# Designing a minibinder for a DUF5666 domain-containing protein

The target was a DUF5666 domain-containing protein from an Acidobacteriota bacterium.

Target sequence: MSRSKMFSQVLRAASLAALLTSAYAQDAVHAVEGAVTQLDKKAKTIAVKTTDGTEDVFHYGEHTSVRDSRAAAQAAKMGVVDTYFAGKEGSQVVVRYMGKGADKTATLLEDFGKDTLKVGRGTVTHVDKESRTVAIKMDNGAEATYKLGAEGVVETGHGVVRANRYVVKEGDKVVVHYTEDEGGKLVRLFKKL

Starting binder sequence: MKKRKLSKKDKKLAKELLESLGVPKKYYDDFRKFAENDDFEDNHAGLLDVVVDFIYELNKKAQ

The two are predicted to dock like this:
């Protein structure tokens, strides 16, 4: 196989796209849900045990935001992780982060308190774009409907985006983390599998 | 509400958020235009959400 022949075809057919993916790669923001297990103020880390039992550790700093989902305005504040999460072991959070492995840095910790985030796993069976809802047939056989609002995010594997900005497809296999009130089930993290 | 102009306060906060999340400065004007077409809540949390969506769109275009 000729190396120069293959190289020429790539340059002619996809030169800008290859350069853009290579030269302009922006680190993606990802999200995970879990319960806080440890705050280490000396190391500036917060540990979170996810629903699947994995423990993830996130560095935090002056630019890490905290949002209390129970607060009326849902305002976020930077640089308050030390004070906000002191004594908050067991609180359920959605963590938005950048980085990989041991070098993950939290950009936002959204706190839901204890016993407020629920989880389901299943397959999308219906999408209603007008109402911004999805029906999911759960692995246990039950079917339920969820609202994709601006309050939640979709983790696509290539980054997160607000749930009301993402086009979900029938047949998608998903994990949904949600809160529930009189208005129904509101997605907080929608993870494509 | 299809378009609105970012206030000086929002521009300053956006610059701080973009910088903290590692977005190159050459995209700041693109972000301004992107945010002006969004109906986000005019507070820190809303603007942060728009910045994260923008990063998603940048990475999507790079694919």
């Amino acid at each position: 196989m000729s190396r120069s022949k293959m190289f020429s075809q790539v340059l002619r057919a996809a030169s800008l796209a290859a350069l853009l993916t290579s030269a302009y790669a922006q680190d993606a923001v990802h999200a995970v849900e879990g319960a806080v297990t440890q705050l280490d103020k000396k190391a500036k880390t917060i540990a979170v045990k996810t629903t699947d039992g994995t423990e993830d550790v996130f560095h935090y700093g002056e630019h890490t935001s905290v949002r209390d989902s129970r607060a009326a305005a849902q305002a976020a504040k930077m640089g308050v992780v030390d004070t906000y999460f002191a004594g908050k072991e067991g609180s359920q959070v959605v963590v938005r982060y950048m980085g990989k492995g041991a070098d993950k840095t939290a950009t936002l910790l959204e706190d839901f308190g204890k016993d407020t985030l629920k989880v389901g796993r299943g397959t999308v069976t219906h999408v209603d774009k007008e109402s911004r809802t999805v029906a999911i047939k759960m692995d246990n056989g039950a079917e339920a409907t969820y609202k994709l609002g601006a309050e939640g995010v979709v983790e696509t594997g290539h980054g997160v985006v607000r749930a009301n900005r993402y086009v979900v497809k029938e047949g998608d296999k998903v994990v949904v983390h949600y809160t529930e009130d009189e208005g129904g089930k509101l997605v907080r993290l929608f993870k494509k599998l | 509400m299809k378009k609105r102009k970012l206030s000086k306060k929002d521009k300053k906060l956006a610059k701080e958020l973009l910088e903290s999340l590692g977005v190159p400065k050459k995209y700041y004007d693109d972000f301004r235009k992107f945010a002006e077409n969004d109906d986000f809540e005019d507070n820190h949390a809303g603007l942060l959400d728009v910045v994260v969506d923008f990063i998603y769109e940048l990475n999507k275009k790079a694919q």

All structures and binding effects described here were computed rather than measured.

## The third helix and the loop after the first

In the predictions, the first mutation, Tyr56Phe, appeared neutral and was not kept. On the binder's third helix, either ring lay against target Thr156, Gly159, Val160 and Val161, with phenylalanine also reaching Tyr166. The tyrosine hydroxyl therefore seemed dispensable.

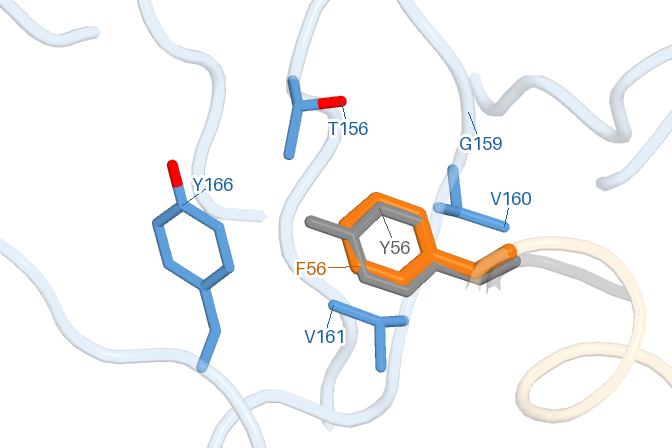
Tyr56Phe, with the old side chain gray, the new one orange, and target Thr156, Gly159, Val160, Val161 and Tyr166 blue. Throughout, dashed lines are the polar contacts of just the one model drawn; the description keeps to bonds found in a majority of the models.

Pro24Val was predicted to impair binding severely. Binder Pro24 only grazed target Gln26, yet the variant could not be placed reliably on the target. Proline restricts the backbone, so it may have held this loop in a useful shape.

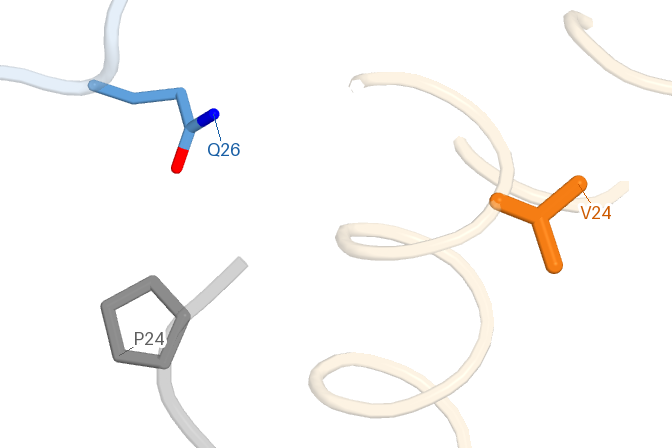
Pro24Val, overlaid on the parent pose near target Gln26.

## The first helix and the acidic loop

Variant Leu21Met was modelled as an improved binder and became the parent sequence. Like leucine, this first-helix methionine rested on target Met98 and Thr107, although a backbone hydrogen bond to target Gln26 disappeared. Binder Val52 also gained contact with target Val160. The flexible, unbranched side chain may have fitted the surface better.

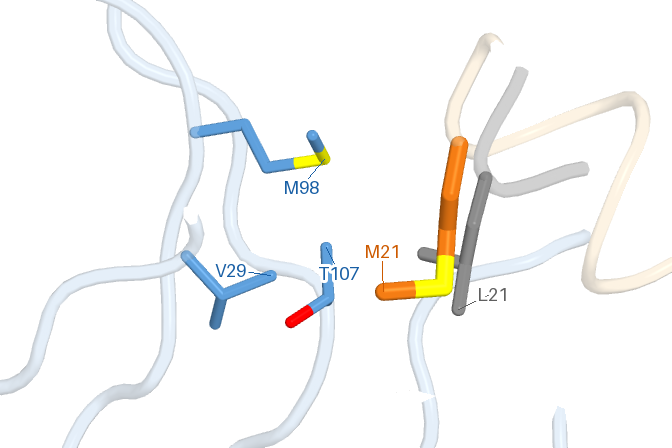
Leu21Met beside target Val29, Met98 and Thr107.

By the calculations, Met21Glu compromised binding. Glutamate still touched target Met98 and Thr107 and even restored the backbone bond to Gln26. The likely cost was placing a charge against a largely nonpolar patch.

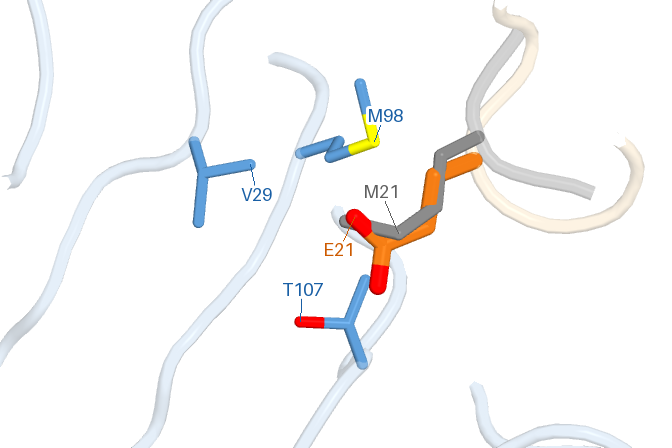
Met21Glu beside target Val29, Met98 and Thr107.

Asp39Pro had no clear effect on predicted binding, so the parent stood. This binder loop position traded a salt bridge with target Arg165 for a backbone hydrogen bond to target Arg162, and the pose shifted. That salt bridge seemed replaceable.

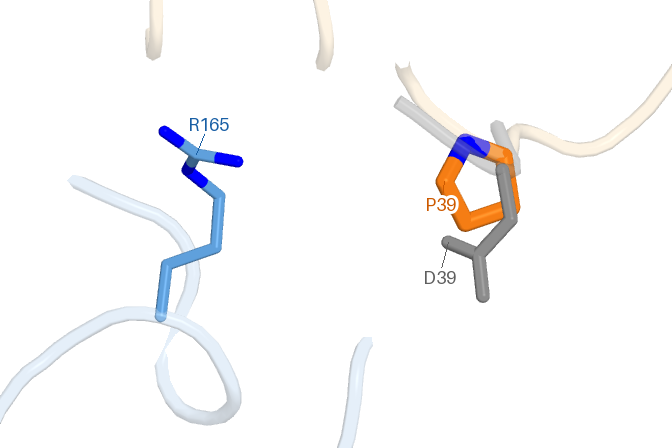
Asp39Pro near target Arg165.

Variant Ser20Phe/Ala62Thr behaved as a better binder in the models and became the new parent. Serine had touched target His63, whereas phenylalanine also covered Thr105 and Thr107. At the end of the third helix, where alanine had made no lasting contact, threonine met target Tyr24 and hydrogen-bonded to its backbone. Elsewhere, binder His44 gained target Lys77, and binder Val52 lost target Val29. This step alone could not divide the credit between the mutations.

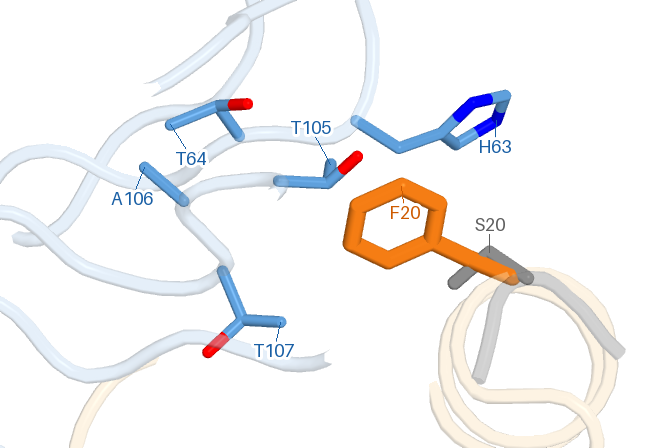
Ser20Phe with target His63, Thr105 and Thr107.

According to the predictions, Glu16Asp/Phe20Tyr weakened binding. Binder position 16 stayed peripheral, brushing target His63 instead of Met78. Tyrosine kept target His63 but lost Thr105 and Thr107. Binder Asp39 also lost its bridge to target Arg165, and binder His44 its contact with target Lys77. Either mutation could have been responsible.

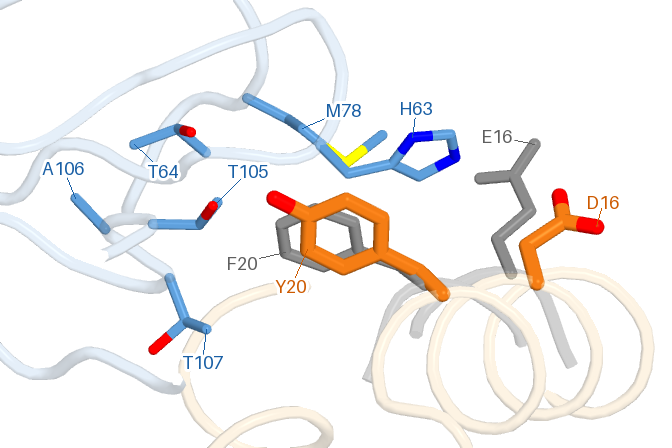
Glu16Asp/Phe20Tyr with target His63, Met78, Thr105 and Thr107.

## The centre of the interface and its surroundings

His44Met/Leu48Lys was computed to impair binding greatly, leaving no dependable bound arrangement. Binder His44 had hydrogen-bonded to target Ser65 and the Ala76 backbone while lying against Ala76, Lys77 and Met78. Binder Leu48 had met target Leu108. Methionine could not reproduce histidine's polar bonds, and lysine brought charge to a hydrophobic contact, so either or both may have done the damage.

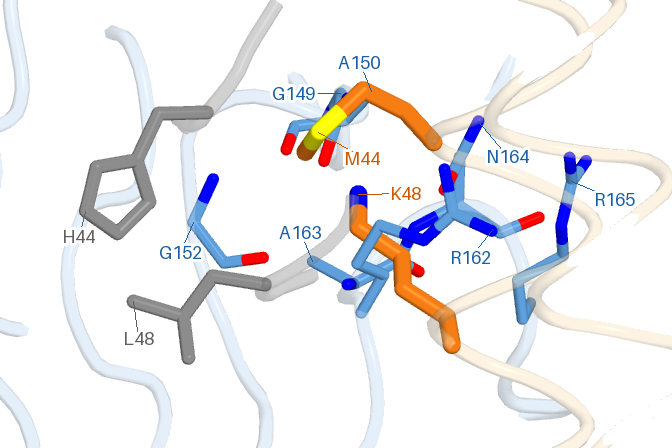
His44Met/Leu48Lys, overlaid on the parent pose, with target Ala150, Arg162 and Arg165.

The reversion Phe20Ser was modelled as equivalent to the parent sequence, which kept its phenylalanine. Serine retained target His63 and gave up Thr105 and Thr107 at no evident cost. This pointed to Ala62Thr as the main source of the earlier gain, and suggested that losing those threonine contacts did not by itself explain the Glu16Asp/Phe20Tyr result.

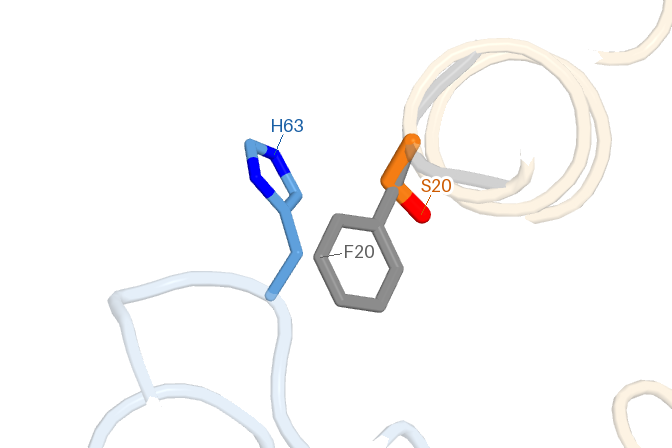
Phe20Ser near target His63, with the parent overlaid on the new pose.

In the calculations, Glu41His appeared neutral and was not adopted. Neither side chain at this binder loop position engaged the target steadily. Binder Tyr56 lost a contact with target Tyr166, and binder Asn59 its bond to the backbone of target Gln26, without apparent penalty.

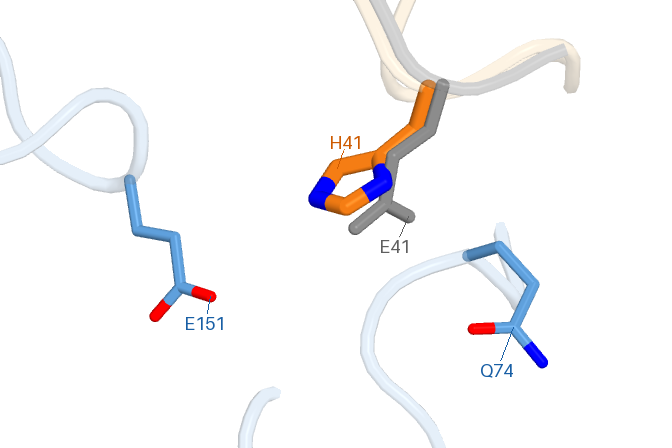
Glu41His with target Gln74 and Glu151.

Ala45Ser was predicted to improve binding and joined the parent sequence. Alanine on the third helix had simply rested against target Arg67, whereas serine hydrogen-bonded to it through both backbone and side chain. A small hydroxyl beside an arginine plausibly explained the gain, although other contacts moved too. Binder Val52 returned from target Val160 to Val29, and binder Gln63 bonded to the backbone of target Gln26. Binder Tyr56 and Asn59 lost their packing against target Tyr166 and Gln26, respectively.

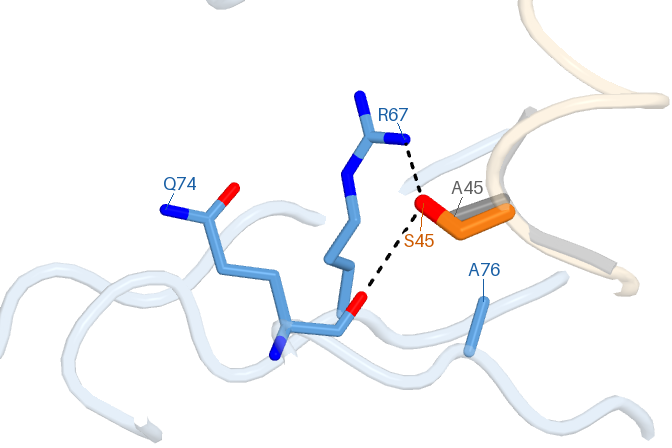
Ala45Ser with target Arg67, Gln74 and Ala76.

## The connecting loops and the first two helices

Variant Gly22Ser/Pro24Tyr behaved as a severely compromised binder in the models, with no trustworthy placement on the target. Both original loop residues had only skimmed target Gln26, so direct contacts explained little. As with Pro24Val, a disturbed loop shape seemed likely, and the effect of replacing glycine could not be separated out.

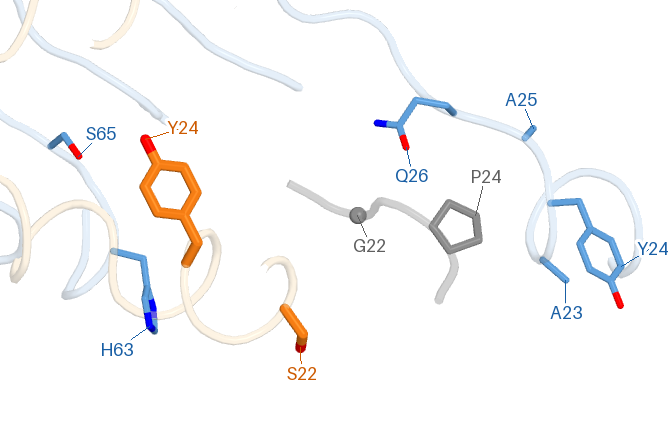
Gly22Ser/Pro24Tyr, overlaid on the parent pose, with target Tyr24, Gln26, His63 and Ser65.

By prediction, Asp38Tyr compromised binding. This loop aspartate had formed salt bridges with target Arg162 and Arg165. Tyrosine lay against both and hydrogen-bonded to Arg162, but carried no negative charge, which the arginine pair probably favored. Binder Asp39 lost its bridge as well. Farther away, binder Asn59 and Thr62 lost target Ala28 and Ala25, respectively, while binder Val52 regained target Val160.

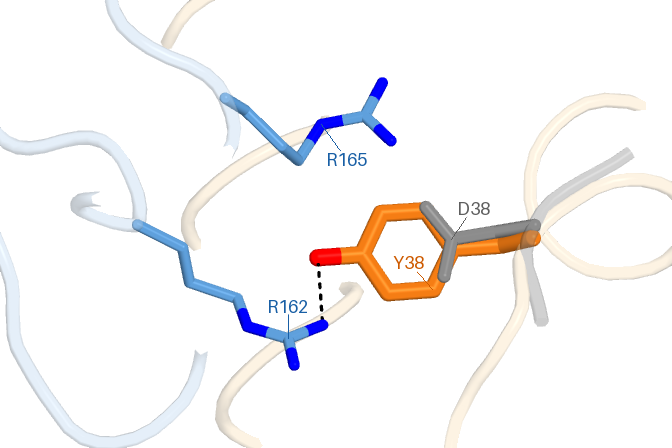
Asp38Tyr beside target Arg162 and Arg165.

Phe20Ser/Asp30Glu left computed binding about the same and was not kept. Serine again touched only target His63, and position 30 on the binder's second helix made no steady contact with either side chain. The phenyl ring once more looked optional.

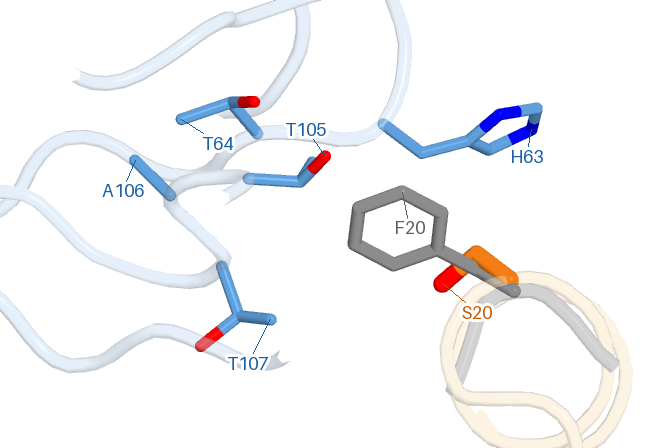
Phe20Ser with target His63, Thr105 and Thr107.

## The C-terminal half of the third helix

Variant Asn59Tyr was modelled as binding about as well as the parent, which stayed unchanged. Asparagine had bonded to the backbone of target Gln26 and touched Ala28. Tyrosine instead spread across target Gln26, Asp27, Ala28 and His158. The broader packing may have merely offset the lost hydrogen bond.

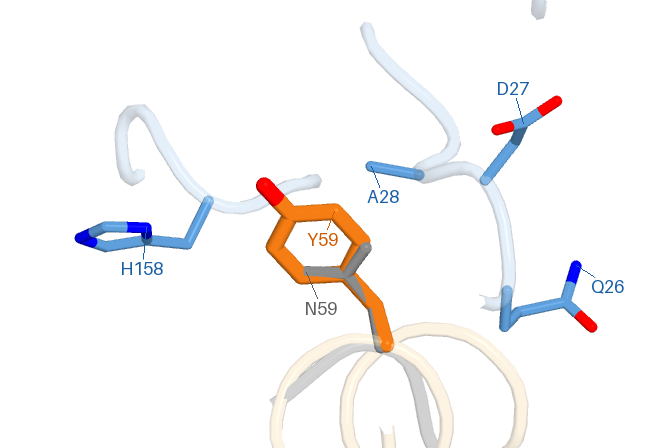
Asn59Tyr with target Gln26, Asp27, Ala28 and His158.

In the predictions, Pro24Val/Ile55Thr compromised binding heavily, and no convincing complex emerged. Binder Ile55 had nestled against target Gln26 and Val29, where the smaller, more polar threonine might fit less well. However, Pro24Val alone had already caused a similar collapse, so this step could not establish the effect of Ile55Thr.

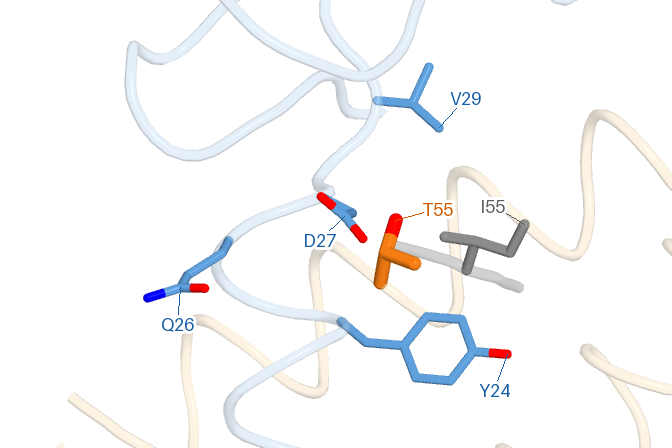
Ile55Thr with target Tyr24, Gln26, Asp27 and Val29.

Tyr56Lys was predicted to impair binding severely, leaving the binder's position uncertain. The aromatic ring had covered target Thr156, Gly159, Val160 and Val161. Since phenylalanine had been tolerated, this patch probably needed a broad nonpolar surface that a slender, charged lysine could not supply.

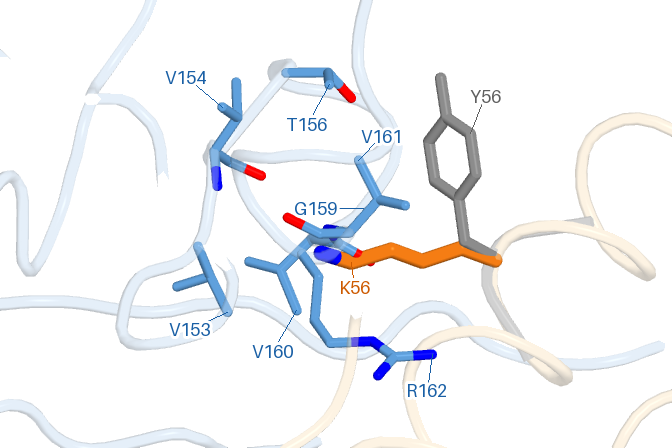
Tyr56Lys, overlaid on the parent pose, with target Thr156, Gly159, Val160 and Val161.

## The whole interface

The best design was Ser20Phe/Leu21Met/Ala45Ser/Ala62Thr. It was predicted to bind far better than the starting sequence, and its interface was modelled with confidence.

Final binder sequence: MKKRKLSKKDKKLAKELLEFMGVPKKYYDDFRKFAENDDFEDNHSGLLDVVVDFIYELNKKTQ

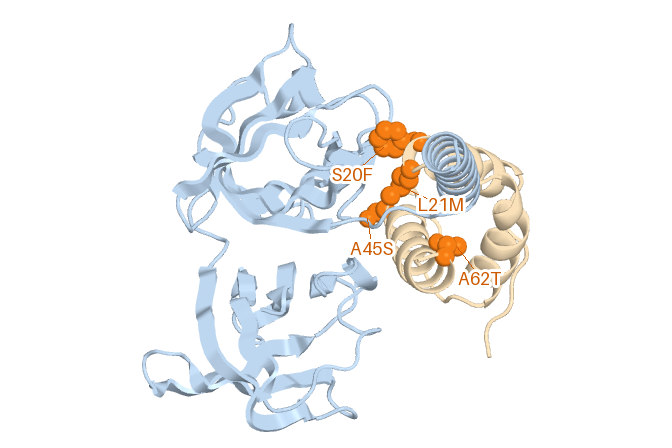
The final complex, with the target pale blue, the binder pale orange, and side chains that differ from the start as orange spheres.

For this target, the predictions favored a third helix that combined nonpolar packing with well-placed polar groups. On the binder, that meant an aromatic ring at 56 against the patch around target Val160 and Val161, serine at 45 for target Arg67, and probably threonine at 62 for the backbone around target Tyr24 to Gln26. Outside that helix, they favored methionine at 21 against target Met98 and Thr107, and aspartate at 38 for target Arg162 and Arg165.

Binder Asp49 formed salt bridges with target Arg67 and Arg96, and binder Asp53 with target Arg162 and Arg165, although neither was mutated. Binder His44, Leu48 and Ile55 seemed worth retaining, but none was tested alone. Binder positions 20, 30, 39, 41 and 59 each tolerated an alternative, and additional contacts did not always improve predicted binding.

The models argued against placing charge at binder positions 21 or 56, removing it from 38, or replacing His44 and Leu48 together. They also argued for preserving binder Pro24: although it hardly touched the target, every variant without it was predicted to bind far worse.